# Substitutions in a nanobody designed against BglII

The target is the bacterial restriction endonuclease BglII.

Target sequence: MRNGAVLIERDCKNGHDALASAGPKRERYKMLYDRLPDFVRENYYCGEWHHASAVLFGDHPDEWRDLMDVLTDFRLKKSHITVGGKNKSQLAASIDEFLENRGWKETRFDTKIVVDNVETETPTHKIDMFKNGVAVEIEWNNKDPFYDRDLNNFRLLHALRTVSVGVLITRSDELQDIFKKLGRGSSYGNSTTHMSKLVPRIEGGGAGGCPILTFGIKPSLYRENE

Starting nanobody, numbered sequentially along its chain: QVQLQESGGGLVQPGGSLRLSCAASGFTFSEYRMSWVRQAPGEGREWVSFIYPYTGSTYYADSVKGRFTIARDNVKNTLYLLMDSLKSDDTAVYYCAKDKPGDFDFSFDYWGQGTQVTVSS

Folding the sequences together gives this model.
Amino acid sequence: MRNGAVLIERDCKNGHDALASAGPKRERYKMLYDRLPDFVRENYYCGEWHHASAVLFGDHPDEWRDLMDVLTDFRLKKSHITVGGKNKSQLAASIDEFLENRGWKETRFDTKIVVDNVETETPTHKIDMFKNGVAVEIEWNNKDPFYDRDLNNFRLLHALRTVSVGVLITRSDELQDIFKKLGRGSSYGNSTTHMSKLVPRIEGGGAGGCPILTFGIKPSLYRENE
Amino acid sequence: QVQLQESGGGLVQPGGSLRLSCAASGFTFSEYRMSWVRQAPGEGREWVSFIYPYTGSTYYADSVKGRFTIARDNVKNTLYLLMDSLKSDDTAVYYCAKDKPGDFDFSFDYWGQGTQVTVSS
């Protein structure tokens, strides 16, 4: 302490690291983490809102199993990072293919407004992968307003009782070091989709009361020899 | 060095049962999806079943569904195929395979030597 009157809380705050700030978050998600396989706990940043894991585990056990299987099988390859996709990343395509083989489907929801027996169609709401009331969106390297679209779809479709749980699979902030080492740091900039852009949108009420489950891909899933 | 060693094959009459085993070494068995694949004489390879690590989820080809059961023992690093109600069409060499992670299709890193199953009257 250079000056006892000035330094008490400010210097002590700087002495605390990620362990102190991470402890309350792990306790907040204790029920989620207790349900997850060890591999998922260790290799993804996981979060839930509105008891999403309880809803999935209890009411959607087949969909829970499908998610745990794909998350434990998935590996981040160099080609996922360096090979450009036009409309869908190779990462998103591989996870979508897994889920499609488990009976998940790209699903469009058309809504209509009926006034005096006259129907007016509203815009279509598209979900990337949908099964038995569970919606999955994968956001790898899009502009971050794509999260707003995903959360708004979850909010609306949950209110209409079509979606029971929304799931988002996206990249963690920590992947940036790998991107830089591969010469792709500028391609995965701060304005594209990653966990630090997603969480504030959810906590700001972006999906309303819809149960939400999130998985942020960690560097530990990266396989350099692929 | 990854090693997969199948055993338990043999000659059996139609309607009979067999239990195949595959001893695995040289990798962390409990972390990988594992498969059984078979090859009948003069035919291509046919996927039979796979089992996921952690969840234990099982999947079967239509040709064996309801008759075959895949199981794993992560303590003994052993994969099993319990075959009931065997038919002559089940005659094949059966292979244990380590699945390539991240390629959810029928993509396999390593194969065993195979064990012969013959179903004949």

Every structure and every effect on binding described here comes from computational prediction, not measurement.

1. The first mutant changes binder Phe104 to Ile, in CDR3, and its predicted interaction with the target suffers greatly. In the starting design, which serves as the baseline, Phe104 rests against Phe98 on a target helix. The mutant cannot be placed reliably on the target. Isoleucine is still hydrophobic, so the size or flat shape of the ring probably matters.

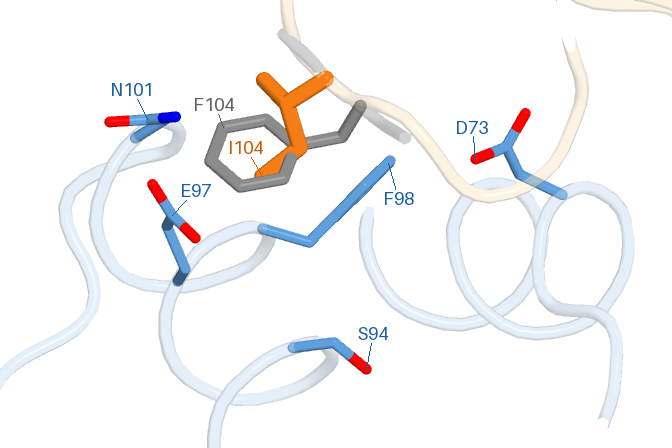
Phe104 to Ile, with the old side chain in gray, the new in orange, and target residues including Asp73, Ser94 and Phe98 in blue. Dashes in these pictures mark polar contacts in a single prediction; the description keeps to bonds found in a majority of the models.

2. With Asp105 to Glu in CDR3, the binder is expected to bind about as tightly as the baseline. The aspartate has no consistent partner on the target, while the longer glutamate comes near target Glu97. Bringing these two negative charges together offers no evident benefit, and Asp105 stays.

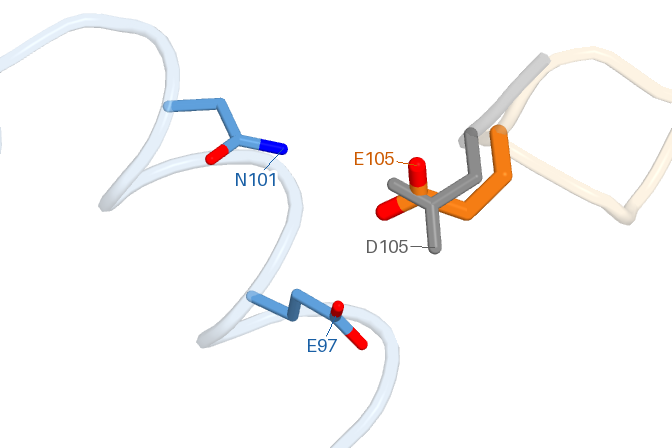
Asp105 to Glu, with target Glu97 and Asn101.

3. The Phe104 to Arg mutant is predicted to lose affinity for the target. The baseline's contact with target Phe98 gives way to an uncertain binding arrangement. A flexible, charged side chain is presumably a poor replacement for a nonpolar ring here.

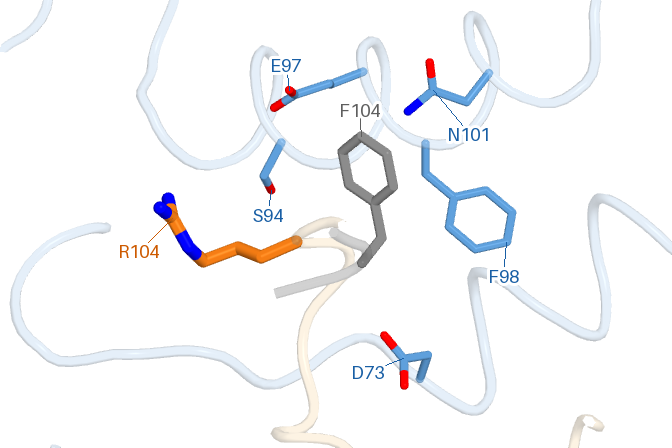
Phe104 to Arg, overlaid on the baseline pose, with target Asp73, Glu97 and Phe98.

4. Changing Pro101 to Tyr in CDR3 makes the modelled binder bind worse. Proline lies against Arg75 in a target loop, whereas the tyrosine mutant has no dependable docking position. Proline also restricts its own backbone, so the substitution may cost both a close fit and the shape of CDR3.

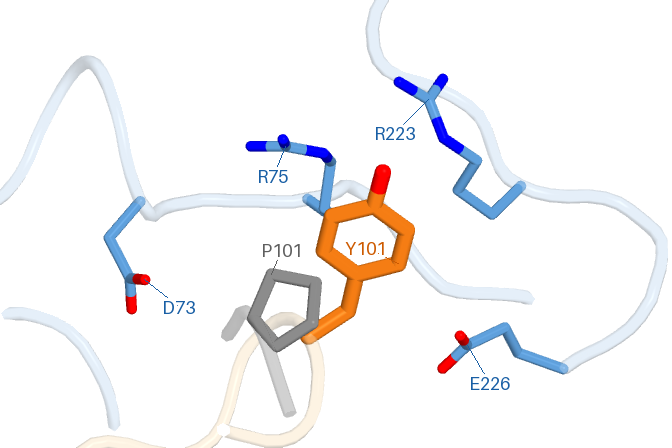
Pro101 to Tyr, overlaid on the baseline pose, with target Asp73, Arg75, Arg223 and Glu226.

5. The Pro101 to Leu mutant is computed to associate less readily than the baseline. Leucine could in principle offer target Arg75 a nonpolar surface as proline does, but no clear complex emerges. This suggests that hydrophobicity alone cannot replace the compact, rigid ring.

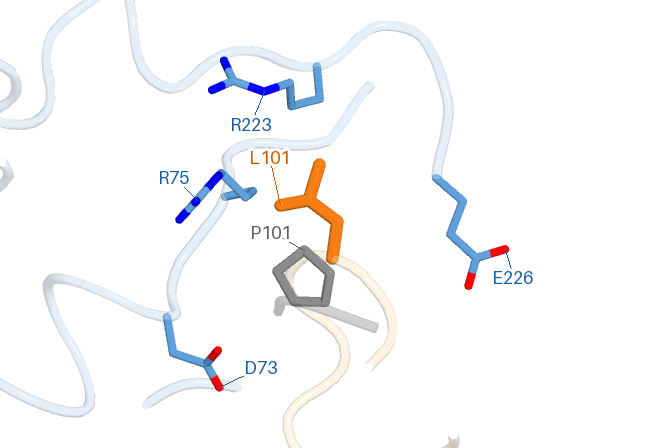
Pro101 to Leu, with target Asp73, Arg75, Arg223 and Glu226.

6. After Lys100 to Ala in CDR3, the predicted interaction suffers badly. The lysine only grazes target Glu226, yet without it the binder's placement becomes uncertain. So slight a contact does not explain the loss, which may involve longer-range charge attraction or loop conformation.

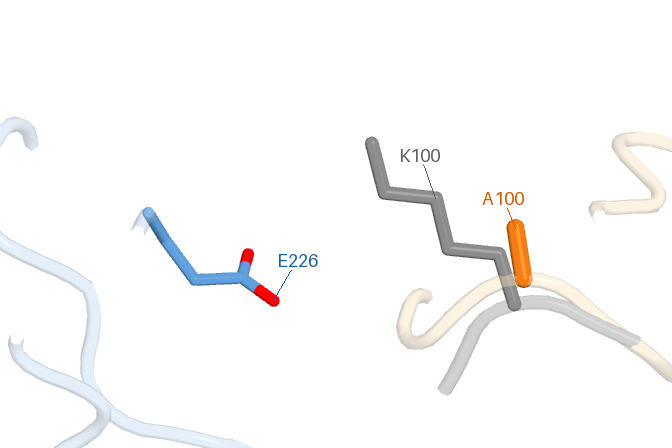
Lys100 to Ala, overlaid on the baseline pose, with target Glu226.

7. With Asp99 to Leu in CDR3, the binder is expected to bind more tightly. Neither residue keeps a contact with the target, but CDR1 gains some: binder Arg33 now lies against target Asp73 and forms a salt bridge with it, and binder Glu31 pairs with target Arg223. One possibility is that removing the binder's own acid frees Arg33 to engage the target. This mutant becomes the baseline.

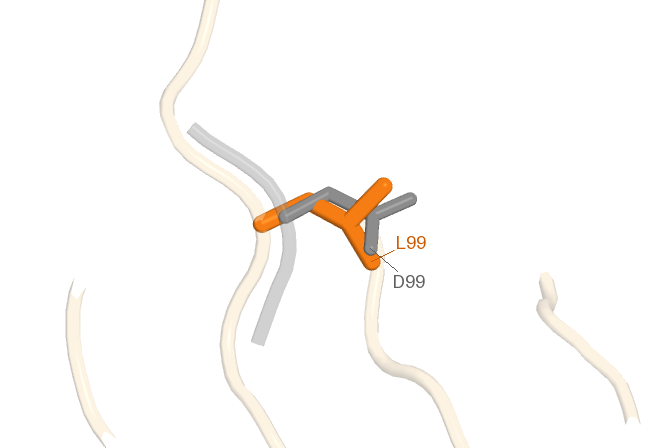
Asp99 to Leu, with no target residue near enough to draw.

8. The Arg33 to Asn mutant, altered in CDR1, is predicted to lose a great deal of affinity. Asparagine has neither the reach nor the charge to reproduce the salt bridge with target Asp73, and the complex becomes poorly defined. This supports the idea that the newly formed pair is important.

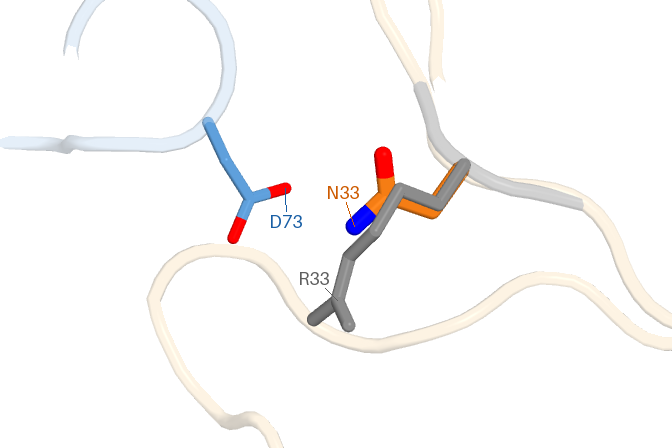
Arg33 to Asn, overlaid on the baseline pose, with target Asp73.

9. Changing Pro101 to Phe makes predicted binding far worse. Proline still sits against target Arg75 in the Leu99 baseline, while the mutant finds no convincing position. As with tyrosine and leucine, a larger side chain on a freer backbone probably disturbs the fit of the loop.

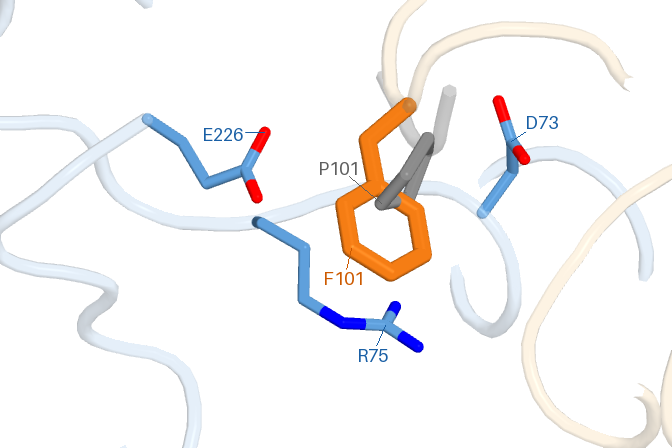
Pro101 to Phe, with target Asp73, Arg75 and Glu226.

10. The Phe108 to Val mutant, altered in CDR3, is computed to associate more readily than the baseline. Neither side chain engages the target steadily, so the effect is probably indirect, perhaps through how the loops settle. Binder Tyr54 leaves target Phe39, meets Met68 and hydrogen-bonds to the backbone of Arg35. Binder Glu31 loses its backbone hydrogen bond to target Arg75 and its salt bridge with Arg223, and ends up near the like-charged Glu42. Val108 is carried forward with Leu99.

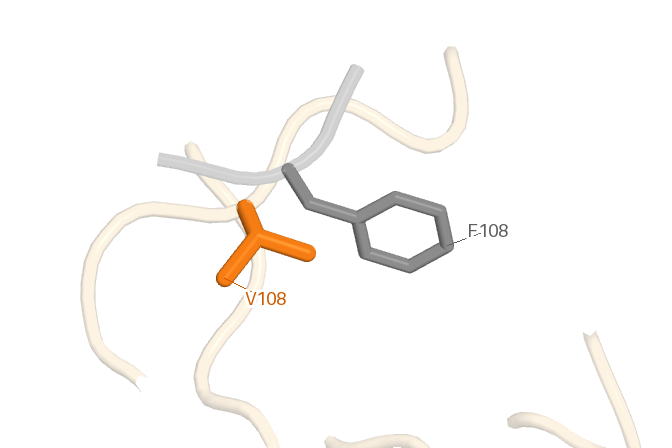
Phe108 to Val, with no target residue near enough to draw.

11. The modelled interaction between the target and the Phe104 to His mutant suffers severely. In this baseline, Phe104 nestles among target Val70, Asp73, Phe74, Ser94 and Phe98, but histidine yields no reliable complex. Its smaller, polar ring seems ill suited to this partly hydrophobic pocket. Taken with isoleucine and arginine, this points to a need for a side chain that is both aromatic and nonpolar.

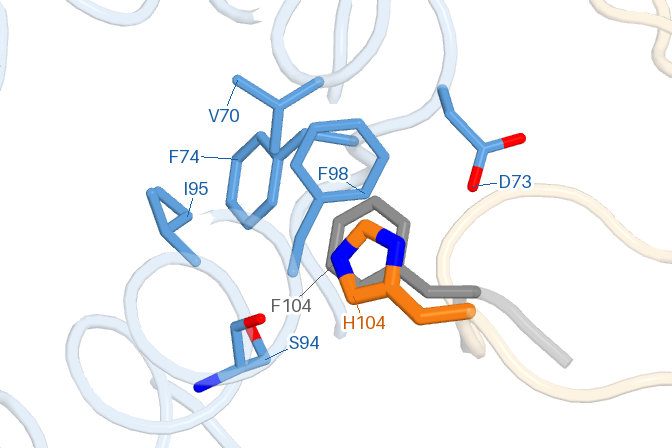
Phe104 to His, with target Val70, Asp73, Phe74, Ser94, Ile95 and Phe98.

12. With Glu31 to Gln in CDR1, the binder is expected to bind less tightly. Both side chains lie against target Phe39, and glutamine removes the apparent repulsion from target Glu42. That would ordinarily help, so the contacts do not account for the result. Glu31 stays.

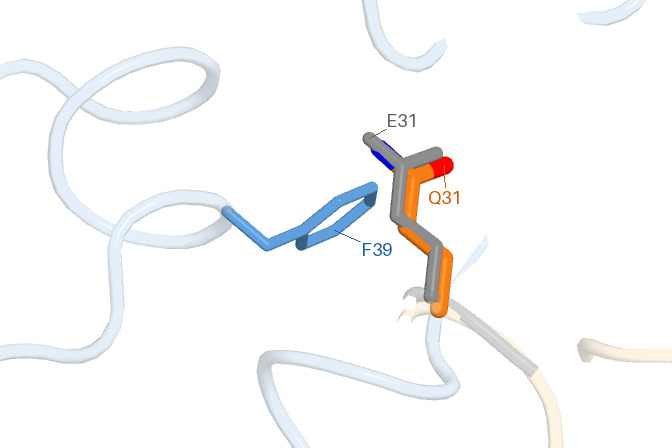
Glu31 to Gln, with target Phe39.

13. The Tyr59 to Gly mutant, altered in CDR2, is predicted to gain affinity. Tyrosine hydrogen-bonds to Arg102 on a target helix, while glycine makes no lasting contact. No new interaction explains the gain, although less bulk or a more flexible backbone may help CDR2 settle. Gly59 joins Leu99 and Val108 in the baseline.

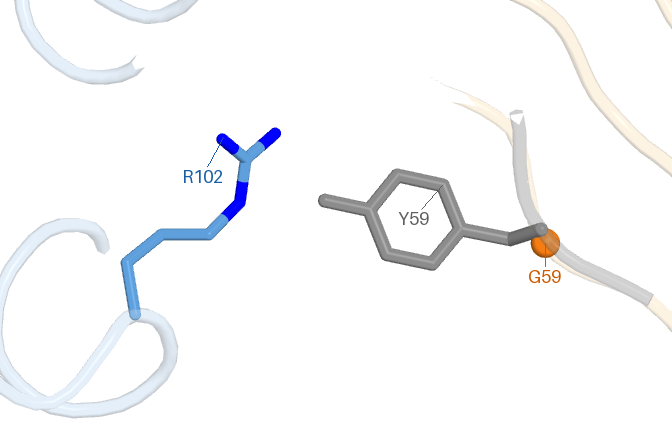
Tyr59 to Gly, with target Arg102.

14. Changing Pro101 to Asp makes the modelled binder bind much worse. Aspartate replaces proline's packing against target Arg75 with salt bridges to both Arg75 and Arg223. Meanwhile, binder Tyr54 loses its hydrogen bond to the backbone of target Arg35 and picks up contacts with Phe39 and Thr72. The loop shape that proline imposes is apparently worth more than complementary charge.

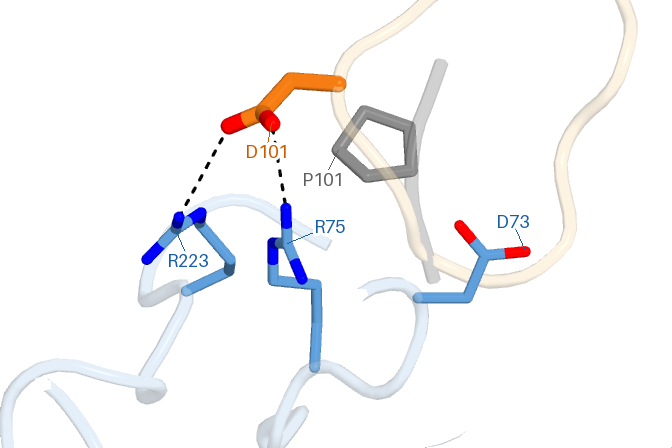
Pro101 to Asp, with target Asp73, Arg75 and Arg223.

15. The Tyr54 to Lys mutant, altered in CDR2, is computed to associate far less readily than the baseline. Tyrosine fits against target Pro37 and Met68 while hydrogen-bonding to the backbone of Arg35. With lysine the binding arrangement is unresolved, probably because a thin, charged chain cannot cover the same nonpolar patch.

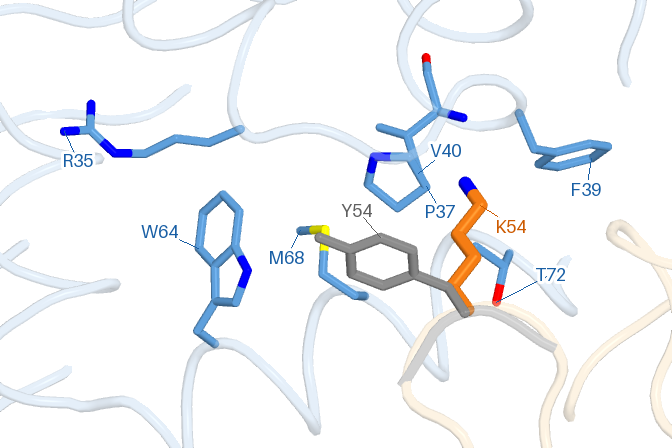
Tyr54 to Lys, overlaid on the baseline pose, with target residues including Arg35, Pro37, Phe39 and Met68.

16. After Tyr52 to Leu in CDR2, the predicted interaction suffers heavily. The tyrosine spans target Asp69 and Phe98, both in helices, whereas the mutant has no trustworthy placement. Leucine likely lacks the reach and flat face to meet both, and Tyr52 is retained.

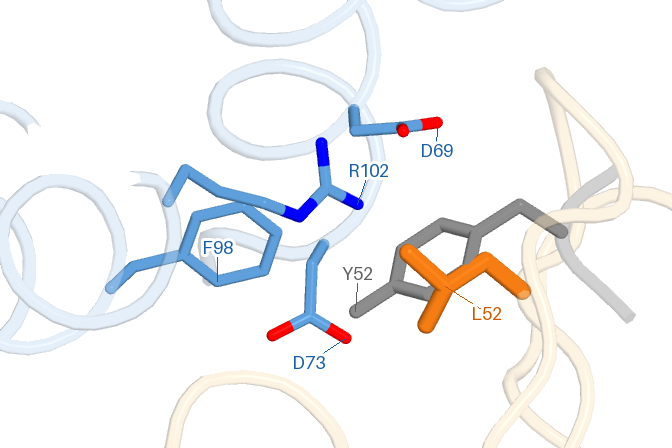
Tyr52 to Leu, with target Asp69, Asp73, Phe98 and Arg102.

The best design is mutant 13, which combines Tyr59 to Gly, Asp99 to Leu and Phe108 to Val, and is predicted to bind far better than the starting nanobody.

Final sequence: QVQLQESGGGLVQPGGSLRLSCAASGFTFSEYRMSWVRQAPGEGREWVSFIYPYTGSTGYADSVKGRFTIARDNVKNTLYLLMDSLKSDDTAVYYCAKLKPGDFDFSVDYWGQGTQVTVSS

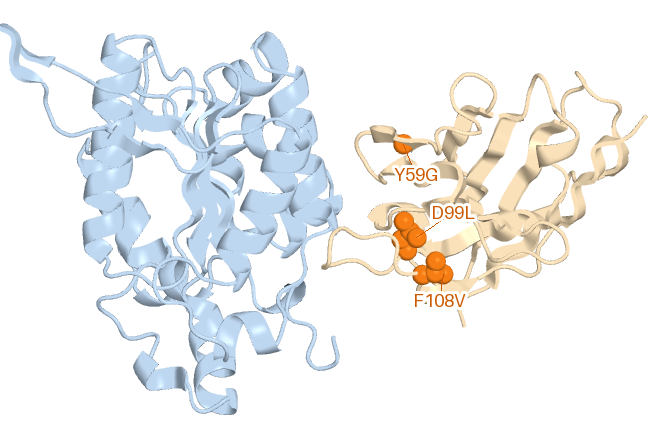
The whole final complex, with the target in pale blue, the binder in pale orange and the substituted positions as orange spheres.

Against this target, the predictions favor three aromatic anchors on the binder: Phe104 in the pocket around target Val70, Phe74 and Phe98, Tyr52 across target Asp69 and Phe98, and Tyr54 against target Pro37 and Met68. They also favor a long, positive side chain at binder position 33 to pair with target Asp73, and a rigid Pro101 beside target Arg75. Binder Lys100 and Glu31 are worth keeping, although their contacts do not show why.

Several polar contacts persist from start to finish but are untested by substitution. Binder Thr55 and Ser57 hydrogen-bond to target Asp69, binder Gly102 pairs backbone to backbone with target Asp73, and binder Asp103 forms a salt bridge with target Lys77.

The predicted gains come from binder residues that end up without steady target contacts: a nonpolar Leu99, a smaller Val108 and a minimal Gly59. The predictions therefore favor adjusting such supporting positions, and argue against trading the aromatic anchors for aliphatic or polar side chains, removing the positive residues at 33 and 100, or giving up Pro101, even for new salt bridges.